The starting design is a 71-residue minibinder that lays two helices, and the acidic loop between them, against an archaeal K Homology domain-containing protein.

Target sequence: MRVERINIPKERIAPAIGAGGEVRERIEGETGVELDFDSETGLVMIKGKEENPVGLMTARDVIKAIGRGFSPEKAFGLFNEEIYLDAIDITRYSGKSKKAKTRLKGRVIGRDGKTRRLIEEYTDTSLSIYGKTVACIGFPEKVQVVREAVHMLLDGAPHSAVYNFLEEKKEEAEKPLELWK

Starting design: MTQEELEELFDKFYDLLLDFLQKYDDDEDDFSFEAKVEFRKLQRAVESGEPVDREDLDEYRRVIRALEKLR

On the binder's first helix, F10, Y14, L17, L18 and L21 cover a patch around target P53 and M57. The loop, D25 to E28, faces target R60, K64, R68 and K132. On the second helix, F33 nestles among target Y84, D86, P140, V143 and Q144, with K36 and R40 making polar contacts nearby. All structures and effects described here come from computation, not experiment.

Trial 1 makes the edits D25W and K36L, and scores far below the starting design. No reliable pose emerges. Binder D25 had formed salt bridges with target K64 and R68, while K36 paired with target D61 and hydrogen-bonded to the L85 backbone. Neutral, hydrophobic side chains cannot replace those pairings, though either edit could be responsible.

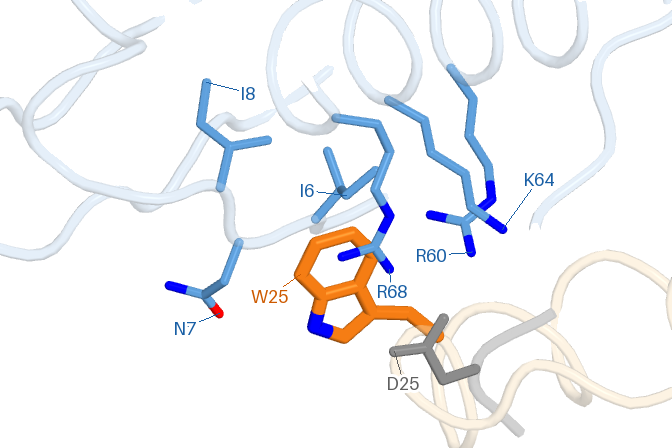
D25W near target R60, K64 and R68, with the old side chain gray, the new one orange and target residues blue. In every panel, a dashed line is a polar contact in that particular model; the text counts only contacts that most of the models share.

Trial 2, R40I, has a large negative predicted effect. The model cannot place the binder with confidence. The arginine had hydrogen-bonded to target T58 and rested on Y84. Isoleucine is shorter and has no polar tip, so reach and hydrogen bonding probably matter here.

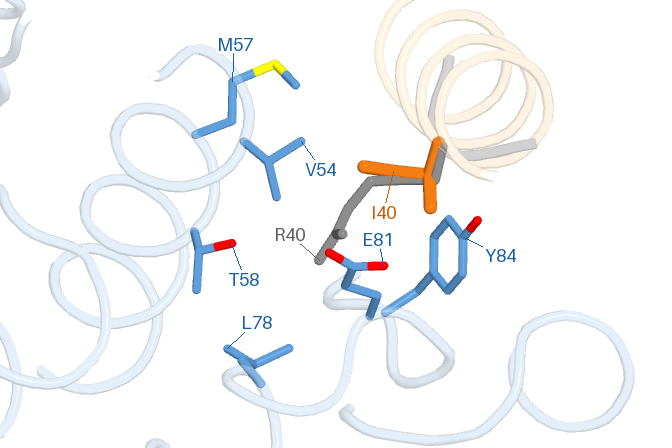
R40I beside target T58 and Y84.

Trial 3 combines Y14F and E28S, and outperforms the starting design in silico. Binder F14 keeps the tyrosine's contacts with target R2 and P53 and adds M57, a mostly nonpolar setting that suits a ring without a hydroxyl. S28 gives up a salt bridge to target K132 and only grazes R92, but it also removes a negative charge from beside target D89. Either change may help, and the pair becomes the working design.

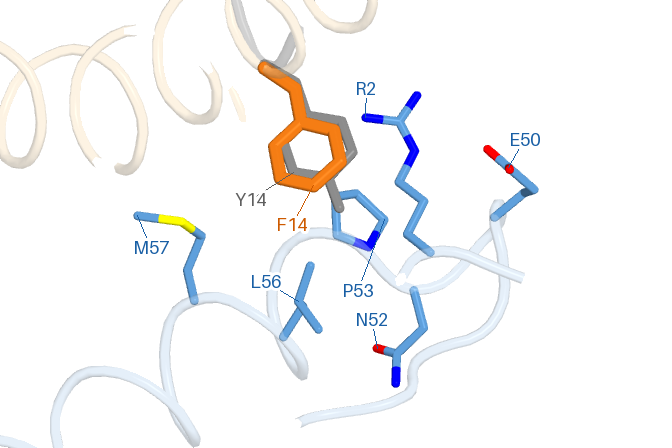
Y14F among target R2, P53, L56 and M57.

With Q22F and Q43M, trial 4 scores about level with the working design. Binder F22 trades a hydrogen bond to target E4 for packing against E4, I6, I46 and R60, while M43 sits on target V54 as the glutamine did. Binder F14 loses touch with target R2 and M57, so gains and losses may cancel. Neither edit is kept.

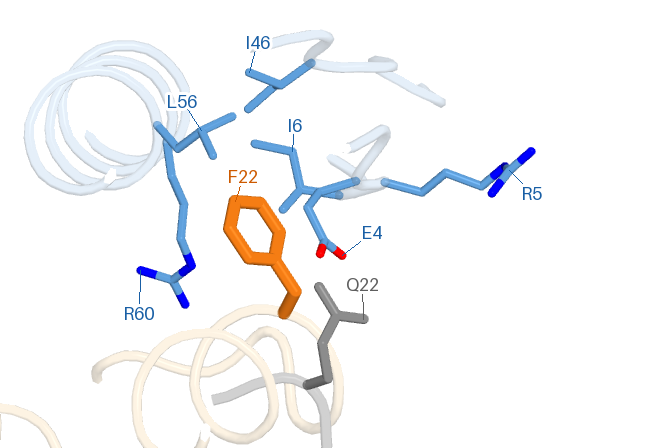
Q22F with target E4, I6, I46 and R60.

Trial 5 tries Q22L alone, and the predicted effect is strongly negative. The complex has no dependable pose. Leucine cannot make the glutamine's hydrogen bond to target E4, but neither could the phenylalanine tolerated in trial 4. Perhaps the larger ring compensates through packing that leucine cannot supply.

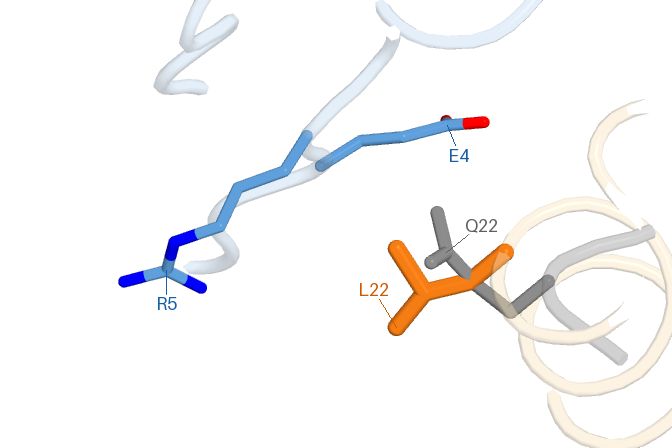
Q22L near target E4 and R5.

Trial 6, D11I, scores above the working design. The aspartate had no stable partner, whereas isoleucine packs against target P53, plausibly extending the first helix's hydrophobic face over the proline ring. Binder D19 also gains a salt bridge to target R2. The edit is carried forward.

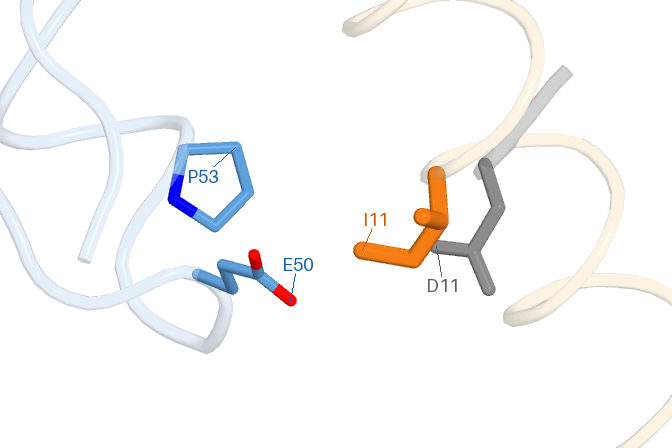
D11I near target E50 and P53.

In trial 7, D15T and L18I together have a positive predicted effect. Binder T15 surrenders a salt bridge to target R2 and now just brushes it. At position 18, the branched isoleucine keeps contact with target E4 but exchanges R2 and L56 for M57 and R60. A better fit on that patch may outweigh the lost charge pair, although neither edit is tested alone. Both join the working design.

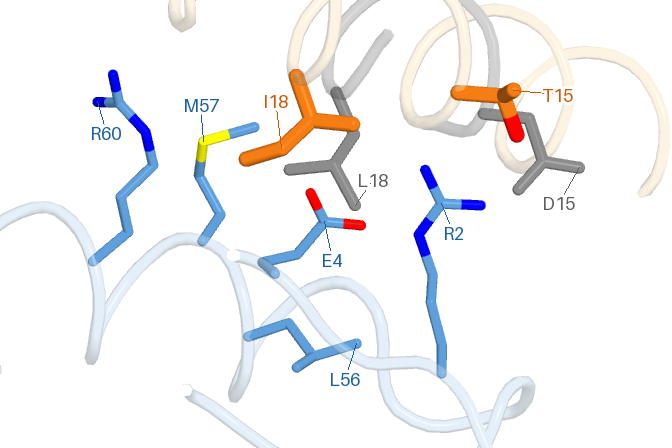
L18I and D15T with target R2, E4, L56, M57 and R60.

Trial 8 brings F14R and D19A, and underperforms badly in silico. No trustworthy pose is found. Binder F14 had been packing on target R2, P53, L56 and M57, and arginine would put a positive charge into that largely nonpolar site, next to another arginine. Alanine also removes the salt bridge from binder D19 to target R2, so the loss may be shared.

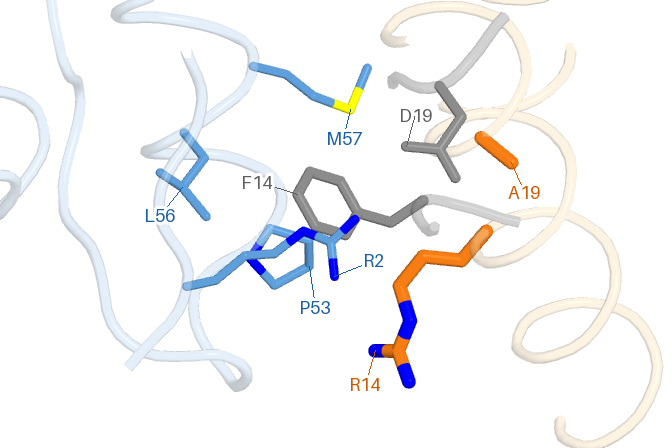
F14R and D19A with target R2, P53, L56 and M57.

The predicted effect of trial 9, T15W with D30Y, is negative. Binder W15 makes more contact than threonine did, lying against target R2 and E50, but F14 loses its own contact with R2. Y30 hydrogen-bonds to target Q144 and leans on R147, replacing the aspartate's salt bridge to that arginine. The added bulk apparently does not repay what is lost.

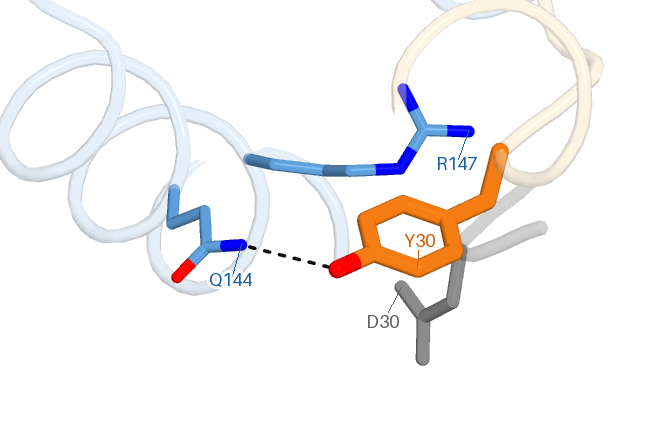
D30Y beside target Q144 and R147.

Trial 10 returns to D25W, now by itself, and scores below the working design. The aspartate's salt bridges to target R60 and K64 give way to a hydrogen bond from the binder backbone to K64. This basic stretch of the target seems to prefer an acid. The drop is milder than in trial 1, but the surrounding design has changed, so the difference cannot be assigned to K36L.

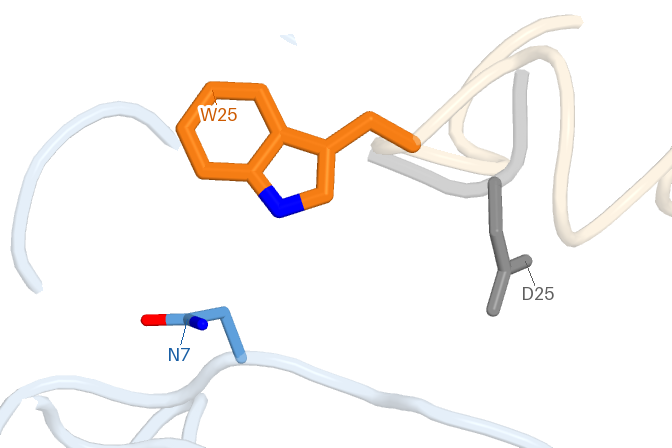
D25W near target N7, with the old binder laid onto the new pose.

Trial 11, R44G and E47A, falls far below the working design in score. Binder R44 had packed against target E81, with E47 uncomfortably close to the same acid, and neither replacement keeps a steady contact. Relief of that repulsion should help, so the cost may lie in losing the arginine or in glycine loosening the helix. Contacts also shift as far away as binder F10 and F33.

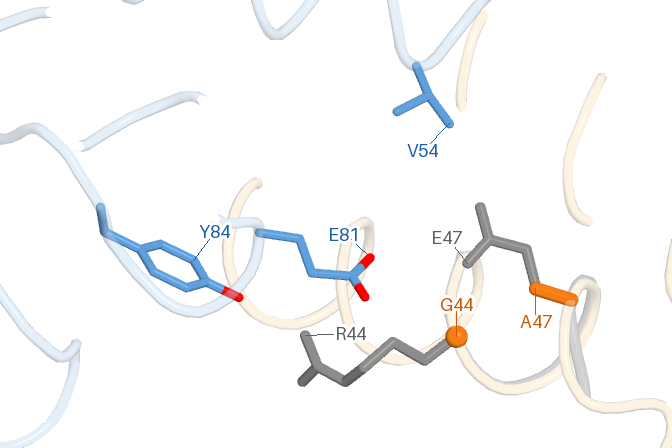
R44G and E47A with target V54, E81 and Y84.

Trial 12 pairs D30Y with E47Y and underperforms the working design in silico. Binder Y47 removes the like charge near target E81 and packs on V54, which looks favorable. Y30 again trades the salt bridge to target R147 for packing and a hydrogen bond to Q144, and binder K36 loses its bond to the target L85 backbone, as it did in trial 9. D30Y is the common suspect, leaving the value of E47Y open.

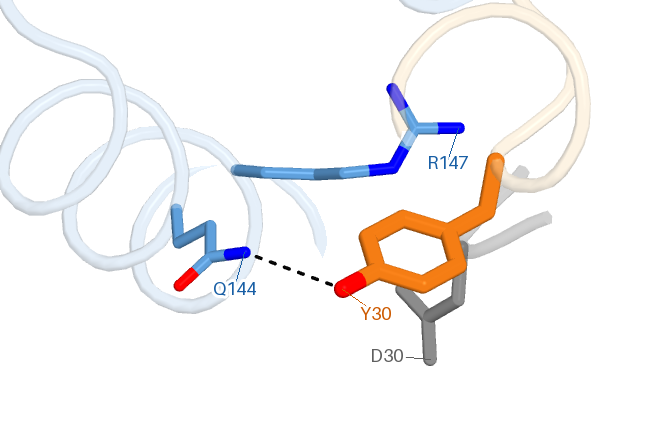
D30Y with target Q144 and R147.

For trial 13, F14L and L21A, the predicted effect is large and negative. The binder has no well-supported placement. Both edits shrink side chains that cover target M57: binder F14 also reached target R2, P53 and L56, and L21 lay against R60. Staying hydrophobic is probably not enough if the patch is left underfilled.

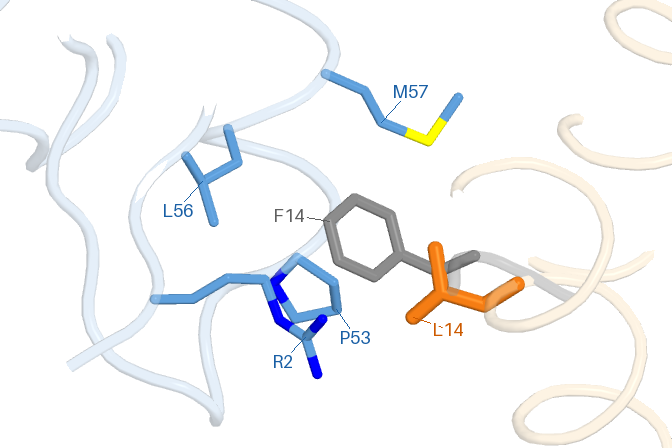
F14L among target R2, P53, L56 and M57.

Trial 14 makes D26Y and R40I, and scores far below the working design. Its pose is unresolved. Binder D26 had paired with target K64 and R68, while R40 linked target T58, D61 and Y84. R40I alone had a similar effect in trial 2, so this says little about the tyrosine.

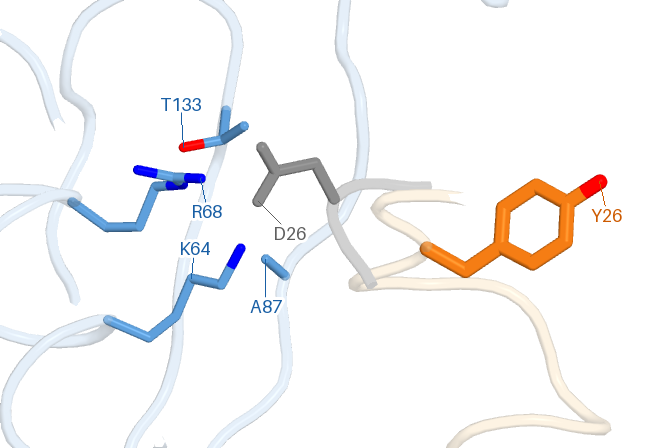
D26Y near target K64, R68, A87 and T133, with the variant laid onto the earlier design's pose.

Trial 15, T15N with Q22K, outperforms the working design in silico. Binder N15 hydrogen-bonds to target R2, which threonine scarcely reached. K22 swaps a hydrogen bond to the target R5 backbone for a salt bridge with E4. Each edit gives an exposed charge on the target's strand a suitable partner, which may outweigh the lost bridge between binder D19 and target R2. Both are kept.

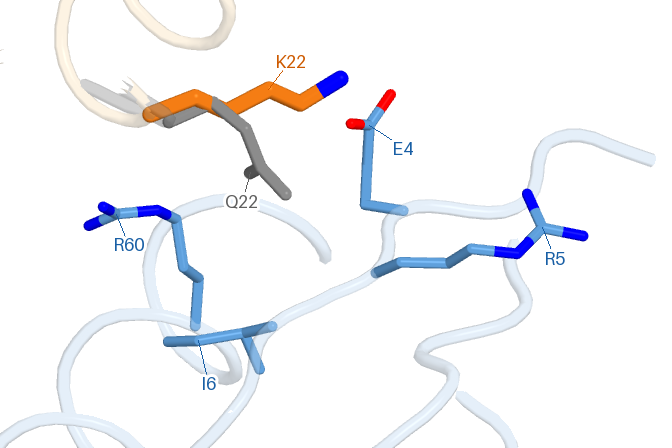
Q22K with target E4, R5, I6 and R60.

In trial 16, D30E and F33I score below the working design. Binder E30 keeps the negative charge but loses the salt bridge to target R147, contacting Q144 instead. I33 retains the phenylalanine's neighbors except target Y84. The longer acid may be misplaced, the aromatic contact may be missed, or both.

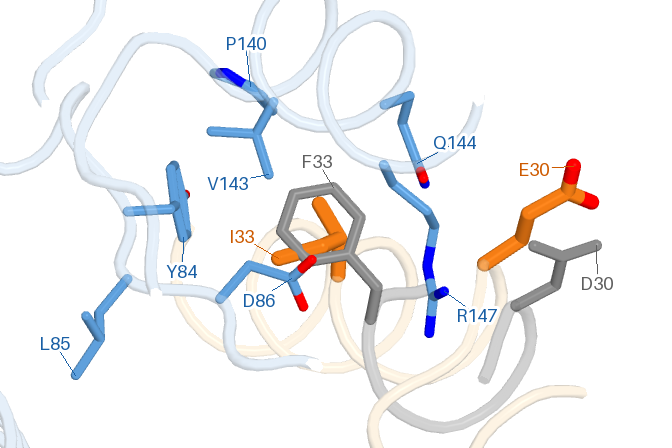
F33I and D30E with target Y84, D86, P140, V143, Q144 and R147.

Trial 17 tests D30P, with a negative predicted effect. Proline makes only glancing contact with target R147, and binder D26 loses its salt bridge to target K64. Every replacement tried at position 30 breaks the pairing with R147 and comes with a drop, which suggests that this salt bridge matters.

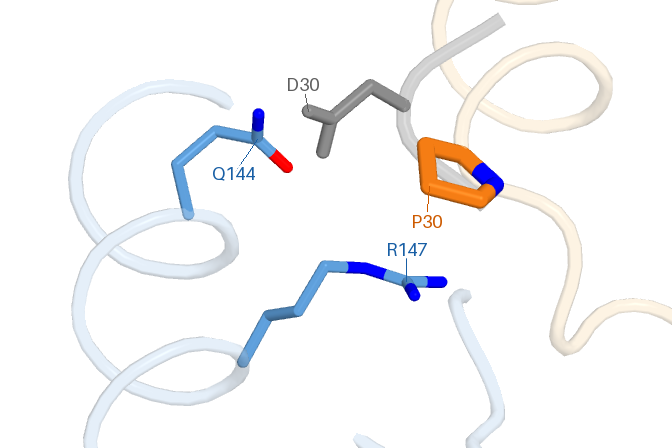
D30P beside target Q144 and R147.

The best design overall is the one from trial 15, carrying D11I, Y14F, D15N, L18I, Q22K and E28S. It scores far above the start, and its interface is predicted with confidence.

Final design: MTQEELEELFIKFFNLLIDFLKKYDDDSDDFSFEAKVEFRKLQRAVESGEPVDREDLDEYRRVIRALEKLR

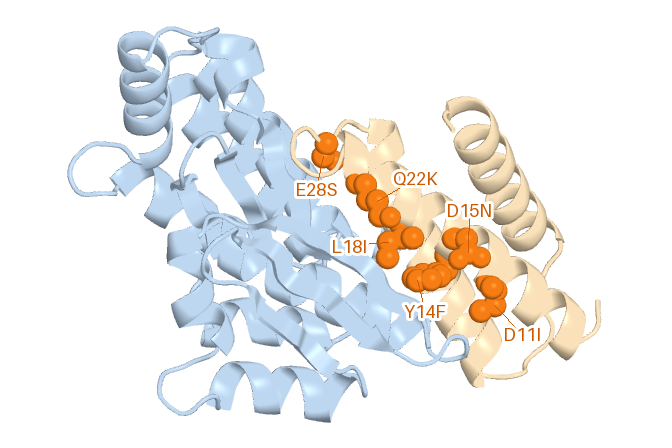
The whole final complex, with the target pale blue, the binder pale orange and side chains that differ from the start as orange spheres.

The predictions favor a well-filled hydrophobic face over target P53, L56 and M57, supplied by binder F10, I11, F14, L17, I18 and L21. At its edge, they favor polar partners for target R2 and E4, here binder N15 and K22. In the loop, acids at binder positions 25 and 26 meet target R60 and K64, while a small, neutral S28 hydrogen-bonds to target D86. On the second helix, the best-supported choices are D30 for target R147 and R40 for target T58, D61 and Y84. Binder F33, K36 and R44 also look worth keeping, though each was changed only alongside another edit.

The computed results argue against replacing charge-paired residues with hydrophobic ones, putting leucine at binder position 22, shrinking or charging the face over target M57, and stripping side chains from the end of the second helix. The one isolated gain comes from adding hydrophobic contact where an unpaired acid sat beside the nonpolar patch.